Designing a nanobody against NADH-quinone oxidoreductase subunit F

How does a small binder grip a surface where oily side chains lie close to charged ones? Apolar groups favor burial, while buried charges need partners to replace the water they lose. This is the problem posed by a site on NADH-quinone oxidoreductase subunit F from Eubacteriales.

Target sequence: MSVIQICVGSSCHIKGSYRVIQTYKKLIEKYGLGDQVELKASFCMQKCTNGIAATFDGEPVENLSIQNCEAIFMEKVMR

Starting nanobody (VHH): QVQLVESGGGLVQAGGSLRLSCAASGSISNSDNAGWYRQAPGKQRELVAAIISGLGPIYADSVKGRFTISRDNAKNTVYLQMNSLKPGDTAVYYCNLDRELRGEYYDYWGQGTQVTVSS

A model of the two together, with the target as the first chain:
Amino acid sequence: MSVIQICVGSSCHIKGSYRVIQTYKKLIEKYGLGDQVELKASFCMQKCTNGIAATFDGEPVENLSIQNCEAIFMEKVMR
Amino acid sequence: QVQLVESGGGLVQAGGSLRLSCAASGSISNSDNAGWYRQAPGKQRELVAAIISGLGPIYADSVKGRFTISRDNAKNTVYLQMNSLKPGDTAVYYCNLDRELRGEYYDYWGQGTQVTVSS
Repeated sequence: MSVIQICVGSSCHIKGSYRVIQTYKKLIEKYGLGDQVELKASFCMQKCTNGIAATFDGEPVENLSIQNCEAIFMEKVMR
Repeated sequence: QVQLVESGGGLVQAGGSLRLSCAASGSISNSDNAGWYRQAPGKQRELVAAIISGLGPIYADSVKGRFTISRDNAKNTVYLQMNSLKPGDTAVYYCNLDRELRGEYYDYWGQGTQVTVSS
């Protein structure tokens, strides 16, 4: 069971966090990963100038964005 | 276009409770993300609580255990139950709805309702 945690915090990043969550929900459904991947959201305080804060199995991901989130998912989840 | 109108704010003593309501002019659904934010004078607007589509609710650490967000889609209303209020909870509270429709994203904000907690 892999765990993806997306942080939702300041208003300047909340739309990006929602978009990444939406994308990952669609990918989990597309690849039939509902029993293998848990997608979670949590509160965090995050600087407005940085990317979306997230962890994959507890490991932080750098520079997560709407544009790169699918590639990161493929790298971390679909190995 | 969806309009959001907050109500239920006011003056309350510390330790008291308030229930905020956010009435939407159109239908809301489980696919929408709903949230409450607050802004105190001189501070940035901060997330208080959100119901994220397909996931459970989340809360800011400062309100966890005291506040509860809920949604009644039949009434097109989002609620924030606020218990054990503290002077630090004093702020204007804003309702937010975020919607994805045919690949486009829309967010809606209410006008805000003042909550003042006296010691």

Residues are numbered sequentially along each chain, not by an antibody scheme. Structures and outcomes alike are computed rather than measured, with each effect judged by comparing predicted interfaces.

The site spans a helical face (Y18, R19, I21, Q22, K25, K26), a strand (L39 to S42) and neighbors such as V8, H13, K15 and F43. Substitutions are always in the binder. Each mutant is made from, and compared with, the current lead, which at first is the starting nanobody.

Mutant 1. What do L55→R, I58→Y and Y59→F do together in CDR2? Result: Predicted binding is far weaker. In the lead, L55 rests on target I21 and A41, I58 lies against target V8, A41 and S42, and Y59 only grazes target F43. The mutant has no reliable docked structure. Charge and extra bulk may suit this largely apolar patch poorly, but no single substitution can be blamed.

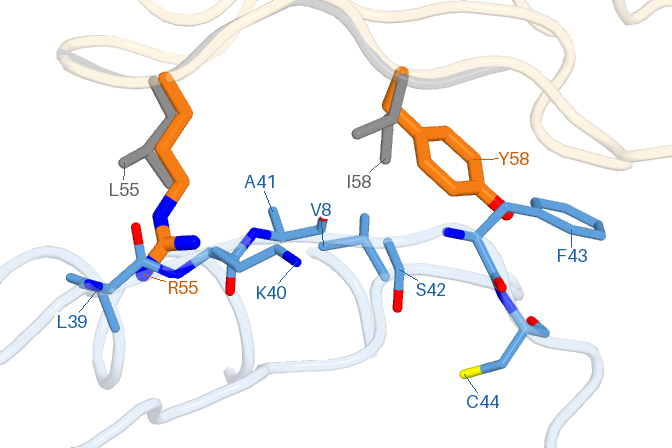
I58→Y and L55→R, overlaid on the lead's pose near target V8 and L39 to C44, with old side chains gray, new ones orange and target residues blue. Each close-up shows one of several predicted models, with close polar atoms joined by dashes; the text counts only contacts that most of the models share.

Mutant 2. How does L55→I in CDR2 fare alongside D98→F in CDR3? Result: The pair is predicted to boost binding and becomes the current lead. Where L55 touched target I21 and A41, I55 lies along L39, K40 and A41. D98 contacted target Y18 and formed a salt bridge with R19, whereas F98 packs against K15, Y18 and R19. A ring can cover both tyrosine and the long stems of basic residues, which may repay the lost bridge, though either substitution could supply the gain.

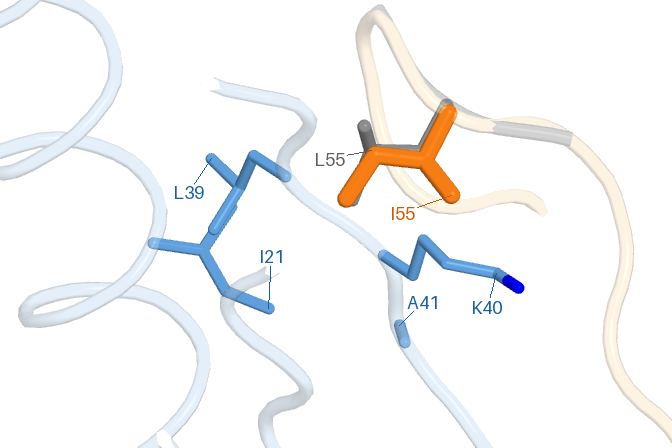
L55→I beside target I21, L39, K40 and A41.

Mutant 3. What follows from reversing a CDR3 charge with D107→R? Result: Predicted affinity decreases sharply. D107 sits against target K15, with which it formed a salt bridge in the starting design. With arginine, the binder finds no dependable placement. Repulsion from the lysine is a plausible cause, as is the longer side chain.

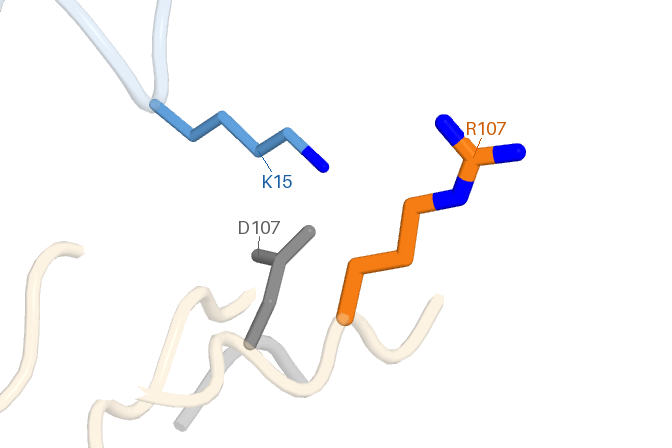
D107→R beside target K15.

Mutant 4. What is the effect of F98→L, from aromatic to aliphatic? Result: The mutant comes out far behind in the prediction. F98 spans target K15, Y18 and R19, but L98 reaches only Y18, and binder I55 also loses touch with target K40. Hydrophobicity alone seems insufficient at position 98, where a broad, flat ring covers more of the helix.

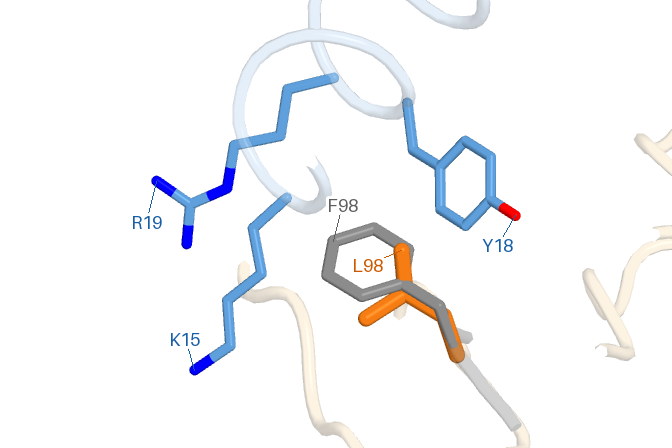
F98→L with target K15, Y18 and R19.

Mutant 5. What happens with I55→Y and F98→I? Result: Predicted binding is much weaker. Y55 touches target I21 and L39 and hydrogen-bonds to the L39 backbone, but gives up K40 and A41. I98 meets target I14, K15 and Y18 while losing R19. New contacts appear with target G9 and S11, yet binder E100 loses its salt bridge to target K26. Removing the ring at 98 may again be costly, although Y55 could contribute.

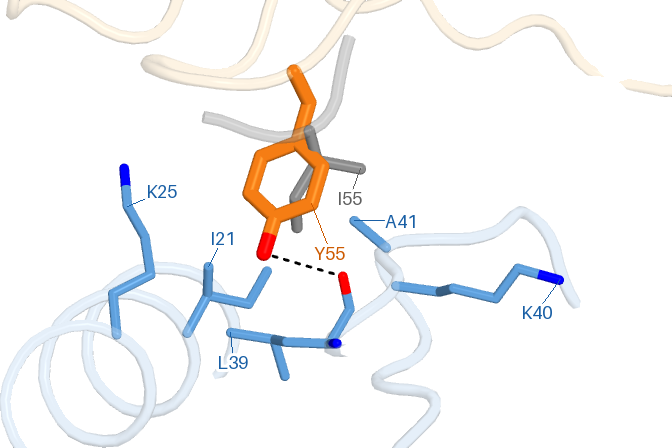
I55→Y among target I21, K25, L39, K40 and A41.

Mutant 6. How do A34→V, P57→T and L101→R, one in each CDR, affect the design? Result: Predicted affinity increases, and all three are carried forward. None of these positions touches the target consistently, before or after. Elsewhere, binder Y37 gains a hydrogen bond to target Y18, and binder D61 meets target F43. An indirect effect on loop shape is possible, but the contacts do not reveal which substitution helps or why.

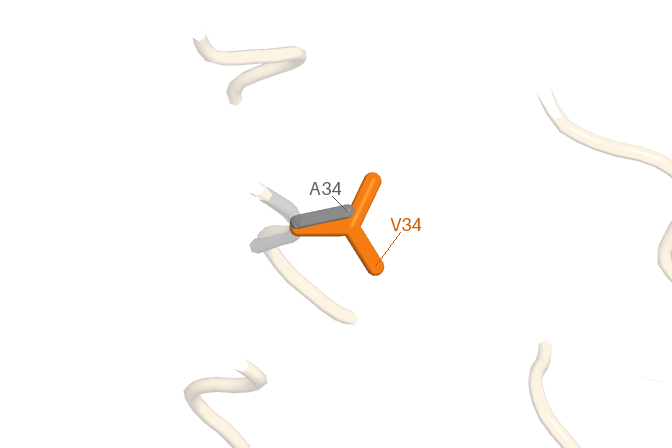
A34→V, with no target residue near enough to be drawn.

Mutant 7. What does the larger ring of F98→W do? Result: It comes out ahead in the prediction and joins the current lead. F98 by now rests on target Y18 and R19, and W98 keeps both while extending to Q22. Binder I58 gains contact with target F43, although the hydrogen bond from binder Y37 to target Y18 disappears. This gain belongs to tryptophan alone, probably because its wider face covers more of the helix.

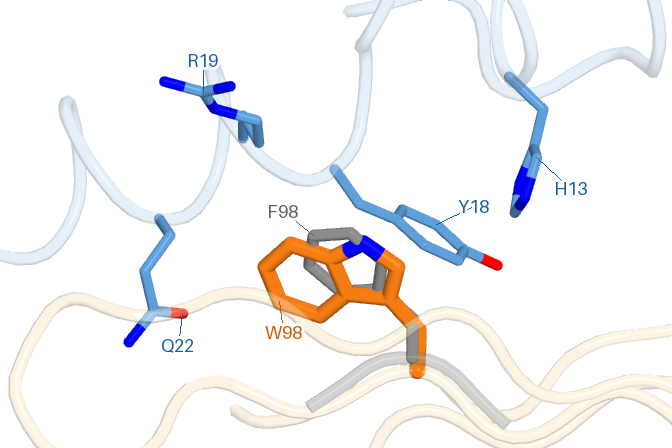
F98→W with target H13, Y18, R19 and Q22.

Mutant 8. What comes of I55→R on its own? Result: This substitution is predicted to diminish binding severely. I55 nestles against target I21, L39, K40 and A41, whereas the arginine mutant yields no trustworthy complex. A long, positive side chain presumably fits badly among apolar groups and beside a lysine, which may also help explain mutant 1.

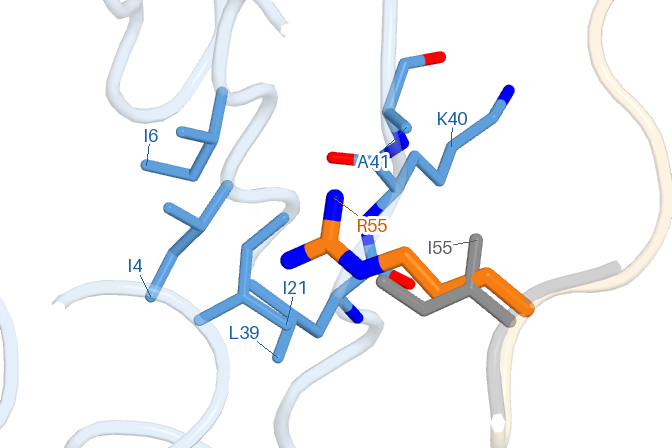
I55→R, overlaid on the lead's pose near target I21, L39, K40 and A41.

Mutant 9. How does the design respond to N33→S in CDR1 with Y105→H in CDR3? Result: Predicted binding is weaker. N33 packs against target Y18, which the shorter serine scarcely reaches. Y105 lies on target R19 and Q22, while H105 keeps R19 and adds a hydrogen bond to it, but loses Q22. Both substitutions reduce coverage of the helix, and either could be responsible.

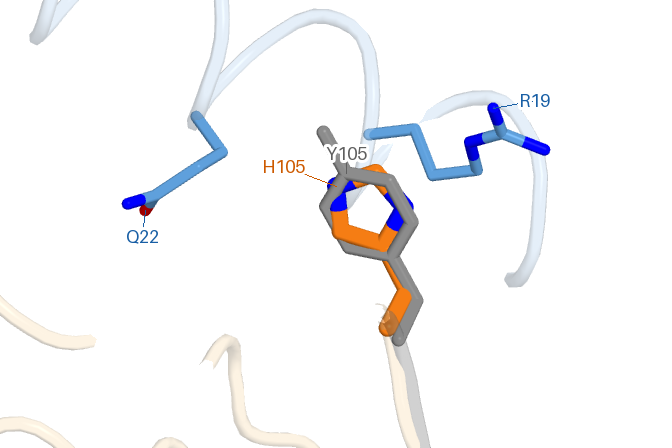
Y105→H beside target R19 and Q22.

Mutant 10. What do I52→M and G54→F bring to CDR2? Result: The mutant falls well behind in the prediction. M52 retains the contacts of I52 with target V8 and Y18. G54 only brushes target K25, whereas F54 packs against K25, I28 and L39. However, binder S53 loses its backbone hydrogen bond to target K25, and binder L47 and I58 lose target G9 and S42, respectively. Replacing a flexible glycine may displace the loop, though methionine's part is unresolved.

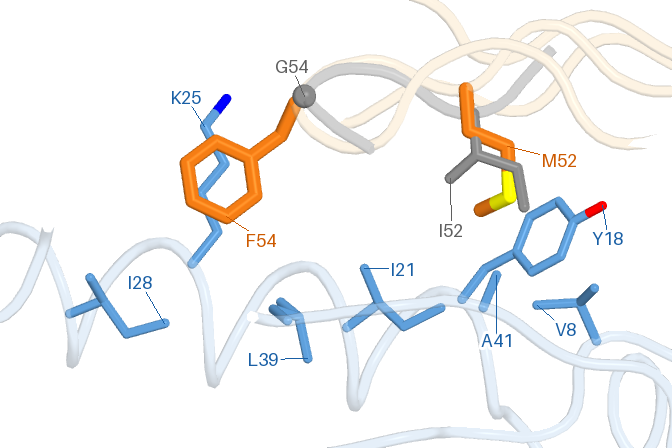
I52→M and G54→F near target V8, Y18, K25, I28 and L39.

Mutant 11. What is the outcome of combining N33→V, G54→I and Y105→W? Result: Predicted affinity drops steeply. In the lead, these positions meet target Y18 (N33), K25 (G54, lightly) and R19 and Q22 (Y105). No convincing arrangement emerges for the mutant, so its contacts are unknown. As in mutant 10, a bulky residue replaces G54, a suggestive but unproven link.

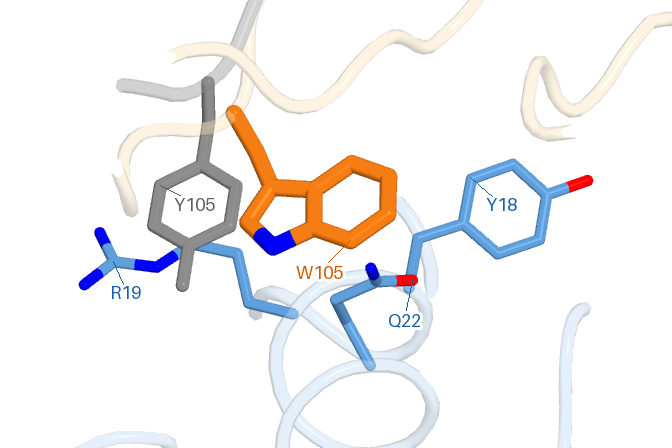
Y105→W, overlaid on the lead's pose near target Y18, R19 and Q22.

Mutant 12. What about N33→S, S53→M and E100→V? Result: Together they are predicted to diminish binding greatly, leaving its geometry uncertain. Besides the contact of N33 with target Y18, the lead has a backbone hydrogen bond from S53 to target K25. Its E100 hydrogen-bonds to target Q22 and forms a salt bridge with K26. Valine can make neither of those side-chain bonds, which is one likely cost among several.

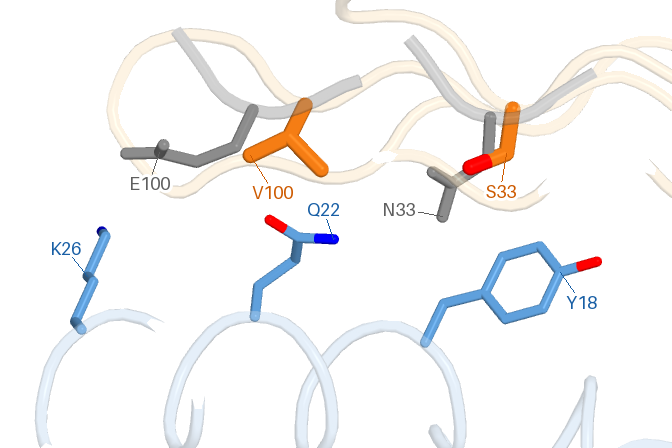
E100→V and N33→S with target Y18, Q22 and K26.

Mutant 13. How do the neighboring substitutions I52→R and S53→V perform? Result: Predicted binding is far weaker, with no credible docking. I52 normally covers target V8 and Y18, and arginine would bring a charge into that apolar contact. Valine retains the backbone with which S53 bonds to target K25, but its branching might shift the loop. The two effects cannot be separated.

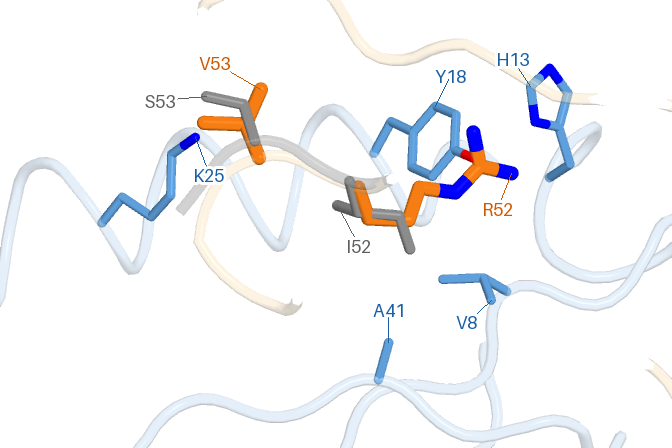
I52→R and S53→V, overlaid on the lead's pose near target V8, Y18 and K25.

Mutant 14. Where do S53→P, E100→K and D107→T leave the design? Result: It lands far behind in the prediction and has no well-defined binding mode. Each substitution alters a polar link to the target: S53 to K25, E100 to Q22 and K26, and D107, in this lead, to H13. Proline constrains the backbone, lysine could repel target K26, and threonine removes an acid. Any of these might matter.

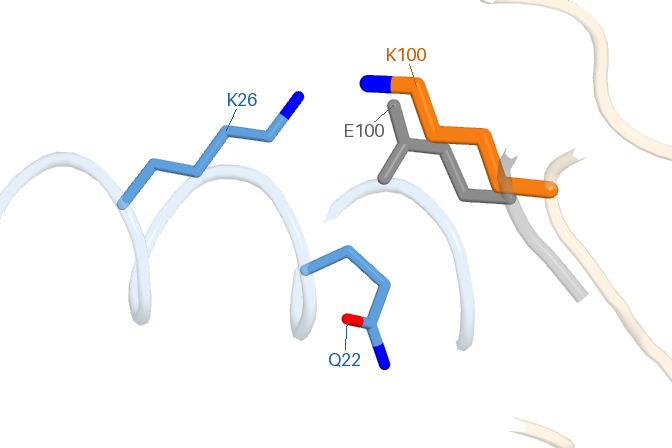
E100→K beside target Q22 and K26.

Mutant 15. What results from N33→R, I58→G and E100→D? Result: Predicted affinity decreases heavily, and the complex cannot be modelled with confidence. Glycine removes the side chain that I58 lays across target V8, A41, S42 and F43. Aspartate keeps the charge of E100 but may fall short of target Q22 and K26, while arginine could crowd target Y18. These remain untested explanations.

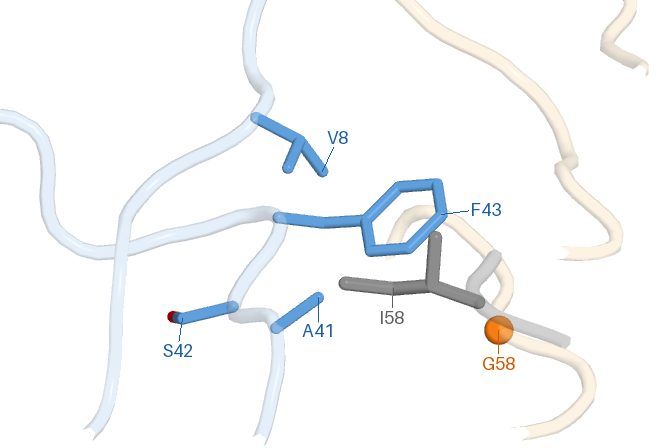
I58→G with target V8, A41, S42 and F43.

Mutant 16. How do S53→R, I55→L and Y105→W work out? Result: The combination is predicted to diminish binding markedly, and no firm placement is found. Arginine puts a positive charge where S53 meets target K25, and tryptophan enlarges the ring lying on target R19 and Q22. Leucine reshapes the contact with the target strand, but the starting design docks with L55, so it is a less obvious culprit.

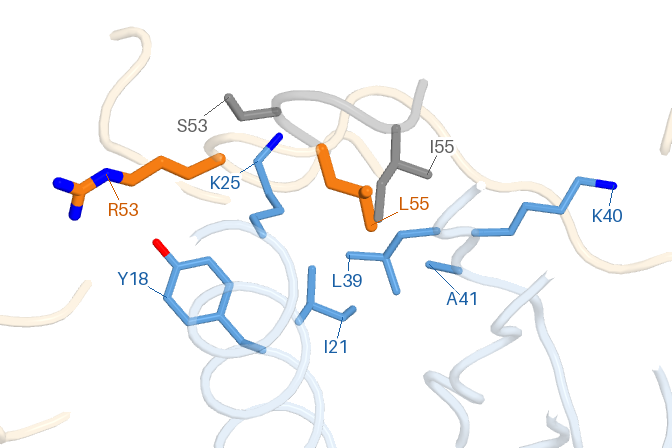
I55→L and S53→R near target I21, K25, L39, K40 and A41.

Mutant 17. What do I52→P, I55→E and I58→L do to CDR2? Result: Predicted binding is much weaker, without a dependable structure. Together these isoleucines cover target V8, Y18, I21 and the stretch from L39 to F43. Proline may bend the loop, glutamate brings charge to a mostly oily patch, and leucine branches differently. Their individual costs are unknown.

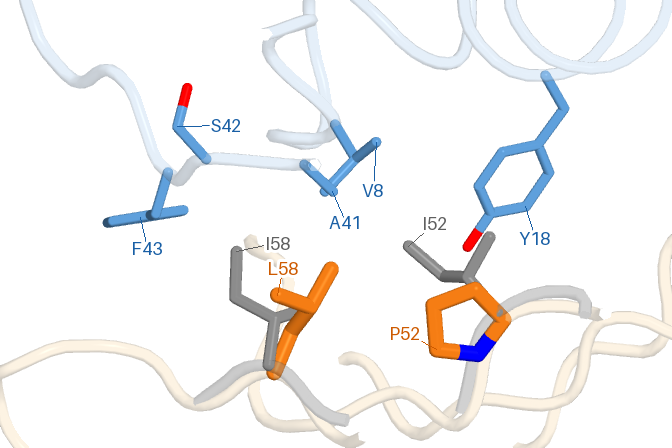
I58→L and I52→P, overlaid on the lead's pose near target V8, Y18, A41, S42 and F43.

Mutant 18. What is the effect of Y105→Q alone? Result: Predicted affinity is essentially unchanged, and the current lead keeps its tyrosine. Y105 packs against target R19 and Q22. Q105 loses Q22 but stays on R19 and hydrogen-bonds to it, perhaps an even trade. H105 made the same trade in mutant 9, which casts suspicion on N33→S there without proving it.

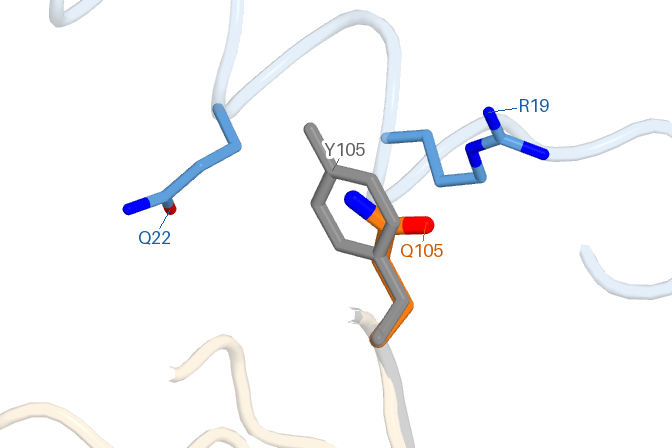
Y105→Q beside target R19 and Q22.

The best design overall is mutant 7, which carries A34→V, L55→I, P57→T, D98→W and L101→R. Its interface is confidently modelled, and its predicted binding is far stronger than that of the starting nanobody.

Final sequence: QVQLVESGGGLVQAGGSLRLSCAASGSISNSDNVGWYRQAPGKQRELVAAIISGIGTIYADSVKGRFTISRDNAKNTVYLQMNSLKPGDTAVYYCNLWRERRGEYYDYWGQGTQVTVSS

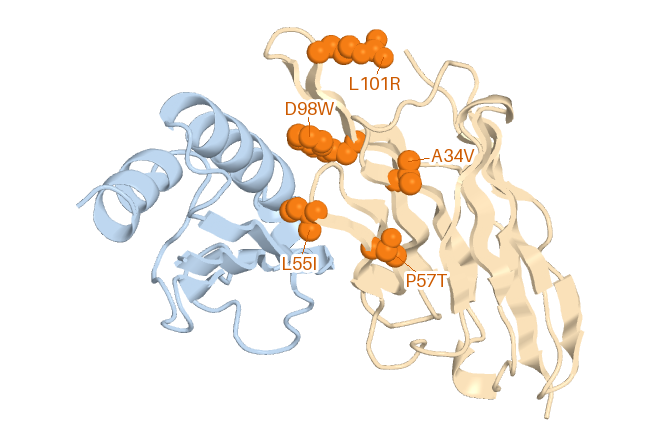
The whole final complex, with the target pale blue, the binder pale orange and side chains that differ from the start as orange spheres.

What does this target want from a binder? The predictions most clearly favor a large aromatic residue at binder position 98, ideally tryptophan, across target Y18, R19 and Q22. They also favor branched apolar residues at binder 52, 55 and 58, covering target V8, Y18, I21 and L39 to F43, although the evidence for 52 and 58 comes from combined substitutions. Framework residues extend the interface, with binder L47 and A60 on target F43, and binder Y37 and W109 at target H13.

Around this core, the favored design keeps binder N33 against target Y18, a small S53 and G54 near target K25, and the acids E100 and D107 facing target K26 and H13. Binder position 105 accepts tyrosine or glutamine. The predictions argue against arginine at binder 55 or 107 and leucine at 98. More tentatively, they discourage bulk at 53 and 54, charge within the apolar patch, and removal of the acid at 100.